Student: The target is a PqqD family protein from Bdellovibrionota, with this sequence: MKLNANIAFNKVNDDEIKVLKLDDDNNVYTLEKYVAHVFEMVSNGDEVPAIKKKISEQLKSKSEKEIDAFLSSTMDEFQKLGFFE

The starting design is a 92-residue minibinder: MPAGIRRGKGVYLEVPGPDGTVSLIFEVEHIDPVIEELERAERELRASGEEEIPVPAKYAAVNPNASAAVLAEFFELLRRKREEVRRERAAQ

This is the structural model for those sequences.
């Protein structure tokens, strides 16, 4: 997946990314923790299986089903917000 | 909105930095302290004479998919937003 051309972002630190939509009255979205990590991995071109593997390694106390639900919900929200084409 | 995503109103701004022009994103209520921090960093760089004080990466914006046309669009939005902030401050 690729970032839409109207998206700019700023990695504030390892656990915080600000994403701005240039065509949408400067709405800024603050992504925190694992949501920010997923955003960064998707923006780098990582595929869902690789992202799942990395997130699973970070969230060892979570079941595969919980991680799948988190990734599905996060990716759906990114699409709704128009971050990726 | 899932946990870990917040929405706010933002500012997109270009400023001079140690490695050229830096594009910035921050929330609108933080406009004054951000500008003050960048002005202070520039003064400290000039006063030190030797040391480079980098603009913190936490303000730097990236759009890796920008084309030349999209890039020009970004610069127009930045110029317009800077003028809006200046106008709003003058009205206070």
């Amino acid at each position: 997946m690729k970032l839409n051309a109207n998206i700019a972002f700023n990695k504030v630190n390892d656990d915080e990314i600000k994403v701005l939509k240039l065509d949408d009255d400067n709405n800024v979205y603050t992504l925190e923790k694992y949501v920010a990590h997923v955003f960064e991995m998707v923006s780098n071109g990582d595929e869902v299986p690789a992202i799942k593997k990395k997130i699973s390694e970070q969230l060892k106390s979570k079941s595969e089903k919980e991680i799948d639900a988190f990734l599905s919900s996060t990716m759906d929200e990114f699409q709704k917000l128009g971050f990726f084409e | 909105m899932p946990a870990g995503i917040r929405r706010g109103k933002g500012v997109y701004l270009e400023v001079p930095g140690p490695d050229g022009t830096v594009s910035l994103i921050f929330e609108v209520e933080h406009i004054d302290p951000v500008i003050e921090e960048l002005e202070r960093a520039e003064r400290e760089l000039r006063a030190s004479g030797e040391e480079e004080i980098p603009v913190p990466a936490k303000y730097a914006a990236v759009n890796p998919n920008a084309s030349a046309a999209v890039l020009a669009e970004f610069f127009e939005l930045l110029r317009r937003k800077r003028e809006e902030v200046r106008r709003e401050r003058a009205a206070q």

Where do they meet?

Tutor: The binder's first strand pairs with the target's backbone at Val28 and Thr30, while binder Ile5 rests among target Tyr29, Leu31, Val35, Glu77 and Leu81. On the second strand, Ile25 covers target Ala8, Phe9, Asn10 and Leu20, and a later binder loop runs past that same Asn10. All the structures and changes in binding we discuss are computed, not measured.

Student: Binder Gly8, in the first strand, shares a backbone hydrogen bond with target Val28. Is Gly8 to Ser tolerated without loss of predicted affinity?

Tutor: Yes, predicted affinity is about unchanged. Serine keeps the bond, which needs no particular side chain. The starting design remains the current lead.

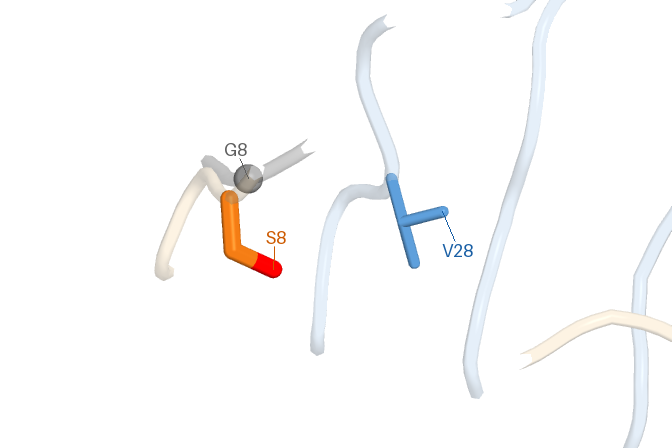
Gly8 to Ser beside target Val28, with the old side chain gray, the new one orange and target residues blue. These views use one predicted model apiece and draw its polar contacts as dashes; the description keeps to bonds found in a majority of the models.

Student: In the binder's loop, Ala57 grazes target Lys11, and Ala60 grazes Phe9 and Asn10. True or false: Ala57 to Gly with Ala60 to Phe would cost some binding.

Tutor: False; this mutant is predicted to gain binding and becomes the current lead. Both new residues hydrogen-bond to target Asn10 through their backbones. The loop may settle into a better shape, though neither substitution can be credited alone.

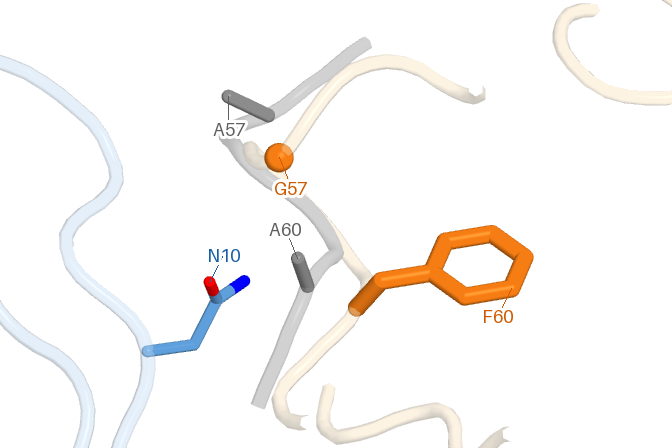
Ala57 to Gly and Ala60 to Phe, with target Asn10.

Student: Binder Ile25 now lies against target Ala8, Phe9 and Leu20. Can you tell me whether Ile25 to Gln improves or worsens binding?

Tutor: It worsens predicted binding. Of those partners, glutamine keeps only Leu20, and binder Gly57 loses its bond to target Asn10. A polar amide probably suits this greasy patch poorly.

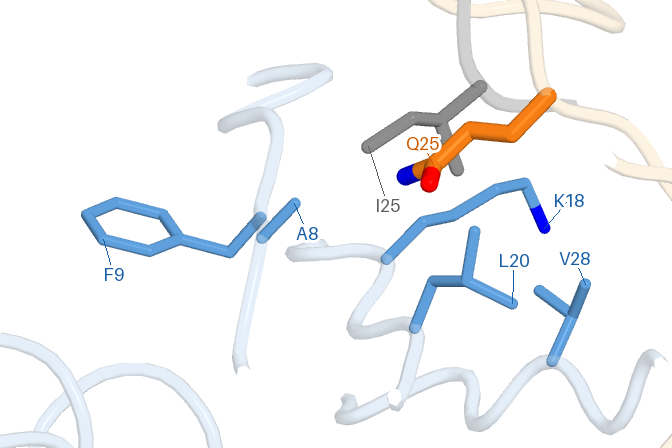
Ile25 to Gln, with target Ala8, Phe9 and Leu20.

Student: On that same patch, is Ile25 to Leu tolerated?

Tutor: Yes, with modelled affinity about the same, so the current lead keeps isoleucine. Leucine gives up target Ala8 but touches Phe9, Asn10, Lys18 and Leu20, apparently an even trade between hydrophobic shapes.

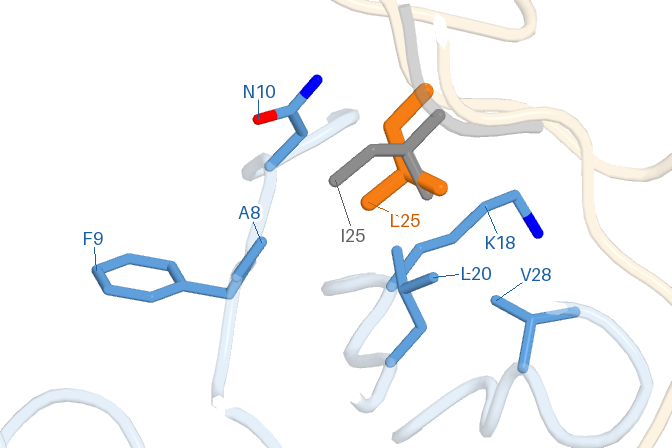
Ile25 to Leu, with target Ala8, Phe9, Asn10, Lys18 and Leu20.

Student: Binder Pro2, in the opening loop, leans on target Glu77, and second-strand Phe26 just brushes target Lys18. True or false: Pro2 to Tyr with Phe26 to Leu would weaken binding.

Tutor: True, and the predicted loss is large. The mutant cannot be placed reliably on the target, so there are no new contacts to read, and either substitution could be responsible.

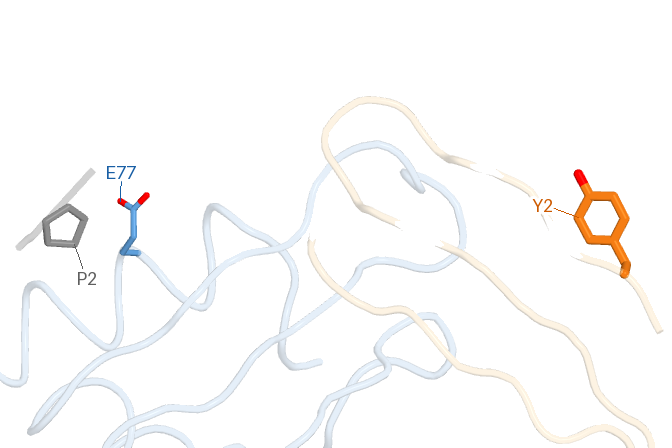
Pro2 to Tyr, overlaid on the earlier design's pose, with target Glu77.

Student: Binder Lys9, in the first strand, lightly touches target Asn26 and Val28. Glu27, in the second, forms a salt bridge with target Lys18 and rests on Val28. Does Lys9 to Asn with Glu27 to Val improve or worsen binding?

Tutor: It greatly worsens predicted binding, leaving no dependable arrangement of the complex. Valine cannot form the salt bridge, which is a plausible cause, but the effect of Asn9 cannot be separated out.

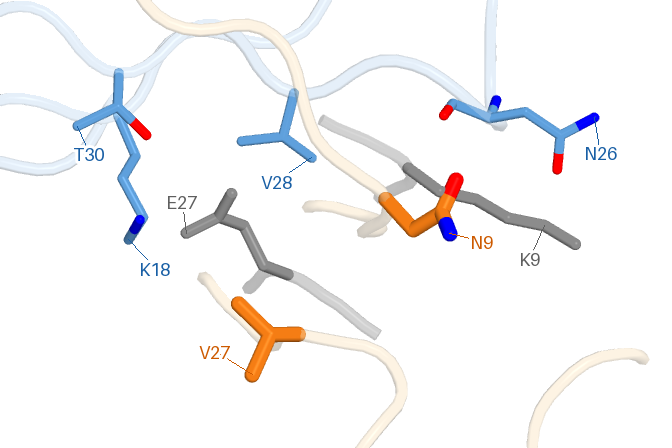
Lys9 to Asn and Glu27 to Val, with target Lys18, Asn26, Val28 and Thr30.

Student: Binder Phe26 has only that glancing contact with target Lys18. Is Phe26 to Trp tolerated without loss of affinity?

Tutor: No, computed affinity falls. Tryptophan skims target Val28, and target Asn10 gains a contact with binder Ile25 but loses its bond to Gly57. The larger ring may shift how the strand and loop sit.

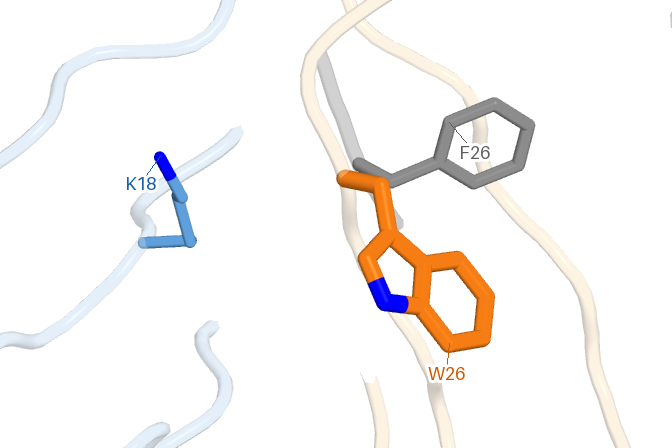
Phe26 to Trp, with target Lys18.

Student: The backbones of binder Gly57 and Phe60 both bond to target Asn10. True or false: Gly57 to Ser with Phe60 to Ala would cost binding.

Tutor: True, binding is predicted to drop. Neither position keeps a steady hold on the target. Glycine's flexibility, phenylalanine's bulk or both may help present the loop's backbone to Asn10.

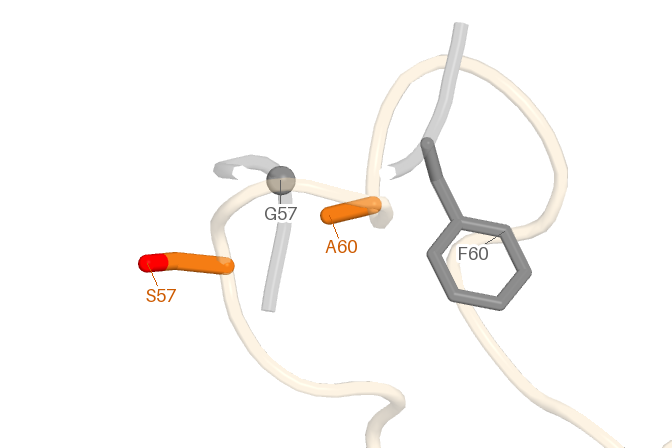
Gly57 to Ser and Phe60 to Ala, with the old binder overlaid on the new pose and no target residue near enough to draw.

Student: Binder Lys58, like Gly57, makes a backbone hydrogen bond to target Asn10. Does Gly57 to Arg with Lys58 to Val help or hurt?

Tutor: It hurts predicted binding, and the binder's placement becomes uncertain. Losing glycine while adding a branched valine might restrict the loop, but there are no trustworthy contacts to confirm that.

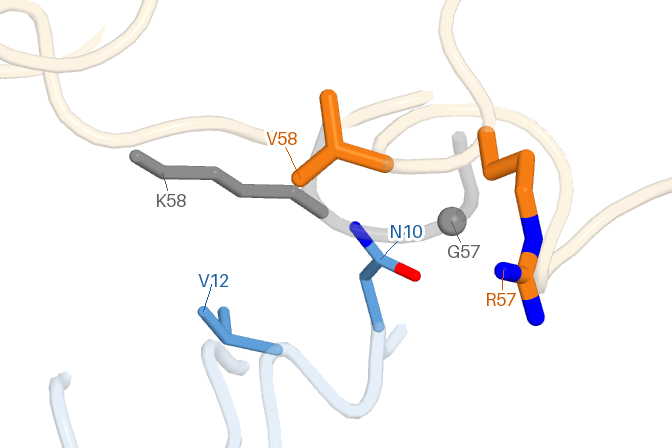
Gly57 to Arg and Lys58 to Val, overlaid on the earlier design's pose, with target Asn10 and Val12.

Student: Back at binder Phe26, on the fringe of target Lys18, is Phe26 to Gln tolerated?

Tutor: No, predicted affinity declines, and no convincing binding position emerges. Since phenylalanine hardly meets the target, I suspect its ring supports the binder's own structure.

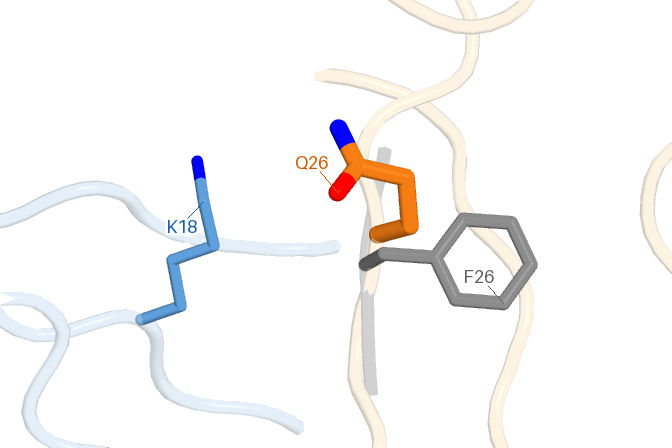
Phe26 to Gln, with target Lys18.

Student: On the binder's first strand, Ile5 sits in the largely hydrophobic cluster around target Leu31, and on the second, Ile25 covers target Ala8, Phe9 and Leu20. True or false: Ile5 to Val with Ile25 to Lys would cost binding.

Tutor: True, predicted binding falls sharply, with no settled position on the target. Valine may underfill its site, and lysine brings a positive charge to a greasy patch near target Lys18. Either could account for the loss.

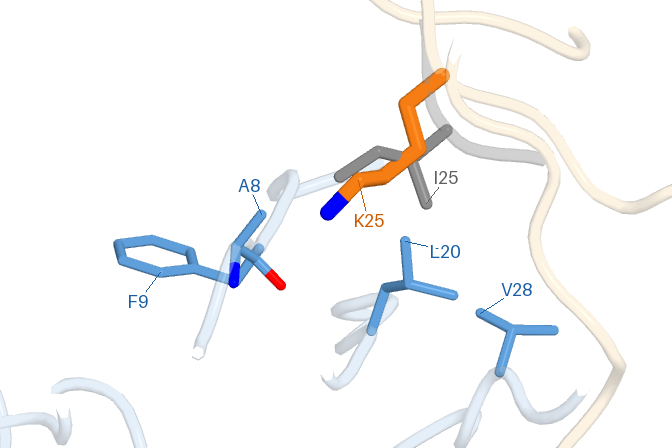
Ile25 to Lys, overlaid on the earlier design's pose, with target Ala8, Phe9, Leu20 and Val28.

Student: Binder Phe26 still only brushes target Lys18. Can you tell me whether Phe26 to Asn improves or worsens binding?

Tutor: It greatly worsens predicted binding, again with no reliable placement. A short polar side chain would be a poor substitute if the ring braces the fold. As tryptophan also falls short, size and shape probably matter alongside hydrophobicity. The current lead keeps Phe26 and differs from the start only by Gly57 and Phe60.

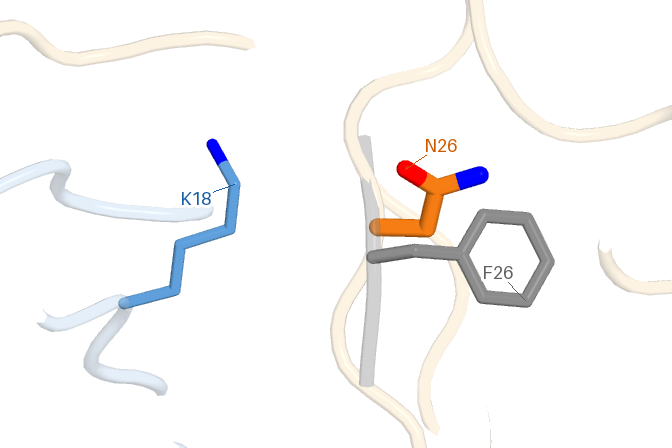
Phe26 to Asn, with target Lys18.

Student: Binder Gly8 still pairs with the backbone of target Val28. Is Gly8 to Ala tolerated without loss of affinity?

Tutor: Yes, and predicted affinity even improves, making this the current lead. The Val28 bond stays, binder Ile25 adds contacts with target Asn10 and Lys18, and binder Ala61 bonds to Asn10 in place of Gly57. Alanine may steady the strand, though its own contacts do not explain the gain.

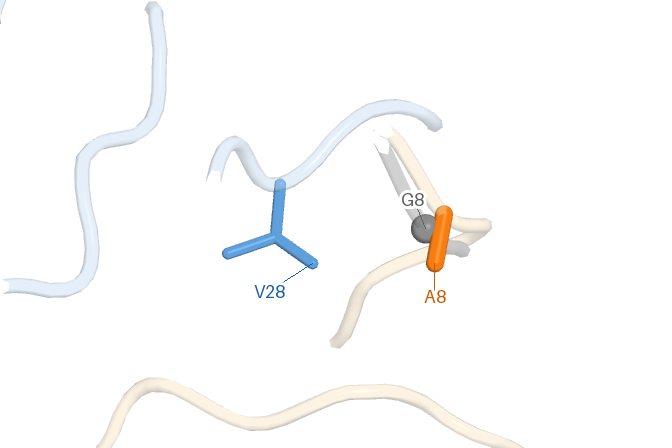
Gly8 to Ala, with target Val28.

Student: Next door, binder Arg7 lies against target Asn27 and Tyr29. True or false: Arg7 to Ile would cost binding.

Tutor: False; modelled binding is retained at about the same level, and the current lead keeps arginine. Isoleucine touches the same pair, and binder Ser23 gains a backbone bond to target Asn10. Packing seems to matter more than charge here.

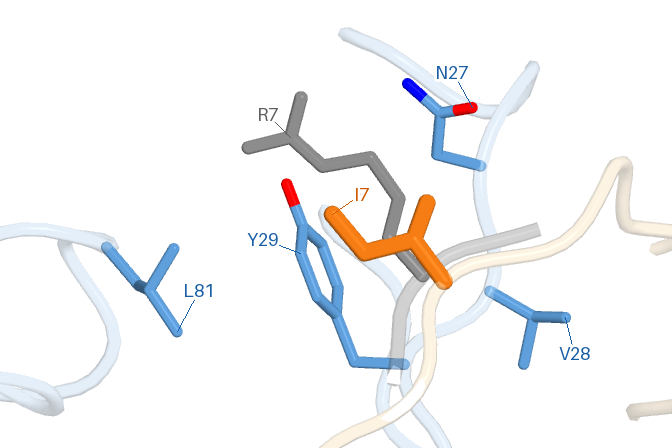
Arg7 to Ile, with target Asn27, Val28, Tyr29 and Leu81.

Student: Binder Ala8 now holds the backbone bond to target Val28. Does Ala8 to Ser improve or worsen binding?

Tutor: Neither; it looks neutral in the prediction, and alanine stays. The bond persists. Serine roughly matches glycine earlier and alanine here, so I would not rank these small residues too firmly.

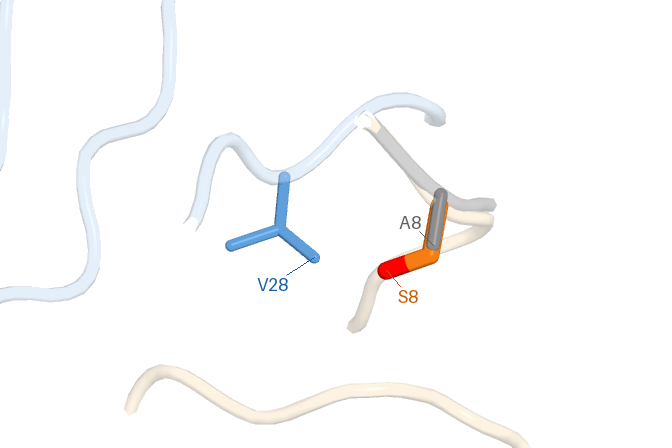
Ala8 to Ser, with target Val28.

Student: Binder Ile25 now touches target Ala8, Phe9, Asn10, Lys18, Leu20 and Val28. Is Ile25 to Leu tolerated in this setting?

Tutor: No, this time predicted affinity drops. Leucine keeps only Phe9, Lys18 and Leu20, and a bond to target Asn10 moves from binder Ala61 back to Gly57. Isoleucine seems to fit more closely in the current lead, so a formerly neutral substitution has a cost.

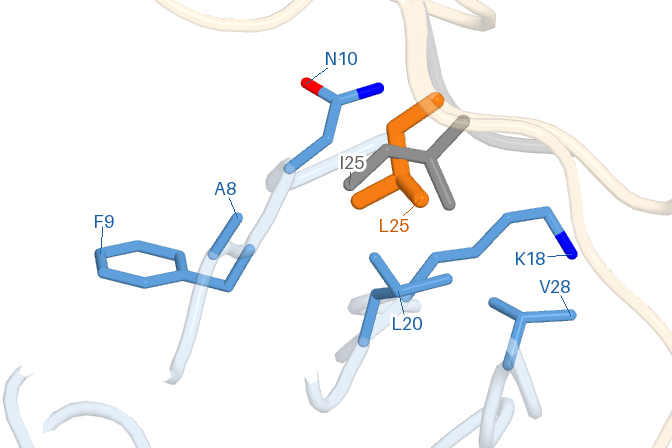
Ile25 to Leu, with target Ala8, Phe9, Asn10, Lys18, Leu20 and Val28.

Student: Pro56, in the binder's loop, has no lasting contact with the target. True or false: Pro56 to Glu would cost binding.

Tutor: False; it is predicted to gain binding and becomes the current lead. Glutamate only grazes target Val12, while binder Ser23 gains a backbone bond to target Asn10. Removing proline may let the loop relax, but that bond also appears in the neutral Arg7 mutant, so the contacts leave the gain unexplained.

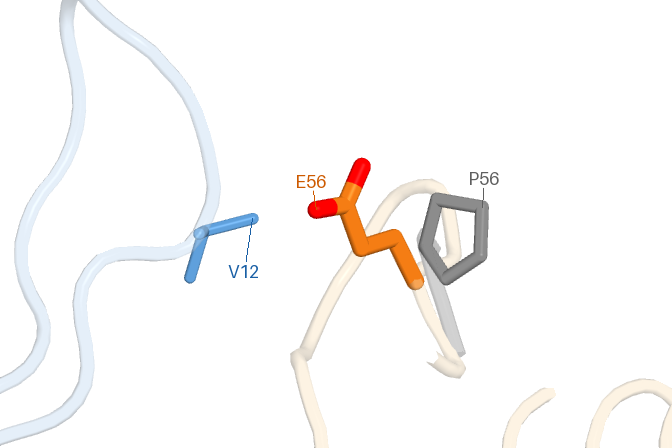
Pro56 to Glu, with target Val12.

Student: Which design comes out best overall?

Tutor: That one, which carries Gly8 to Ala, Pro56 to Glu, Ala57 to Gly and Ala60 to Phe. It is predicted to bind far better than the start, with a confidently modelled interface: MPAGIRRAKGVYLEVPGPDGTVSLIFEVEHIDPVIEELERAERELRASGEEEIPVEGKYFAVNPNASAAVLAEFFELLRRKREEVRRERAAQ

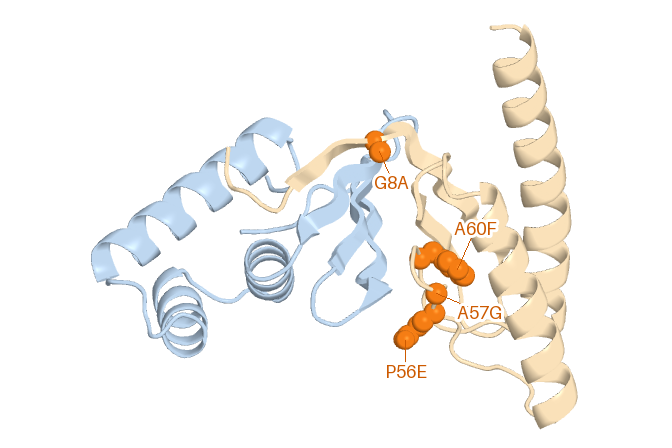
The final complex, with the target pale blue, the binder pale orange and side chains that differ from the start as orange spheres.

Student: So what does this target want from a binder?

Tutor: The predictions favor a strand that pairs with the target's backbone from Asn26 to Glu32. Along it, binder Ile5 fills a hydrophobic site, position 7 can pack with arginine or isoleucine, and position 8 suits a small residue such as alanine or serine. On the second strand, they favor Ile25 over the patch around target Leu20, and Phe26, probably as internal support. Binder Glu27 pairs with target Lys18, although it, like Ile5, is never changed alone. Target Asn10 takes hydrogen bonds from binder Ser23, Ala61 and Asn63, with the loop faring best when it carries Glu56, Gly57 and Phe60.

The predictions argue against polar side chains at position 25, and against replacing Phe26 merely because it has so little contact with the target.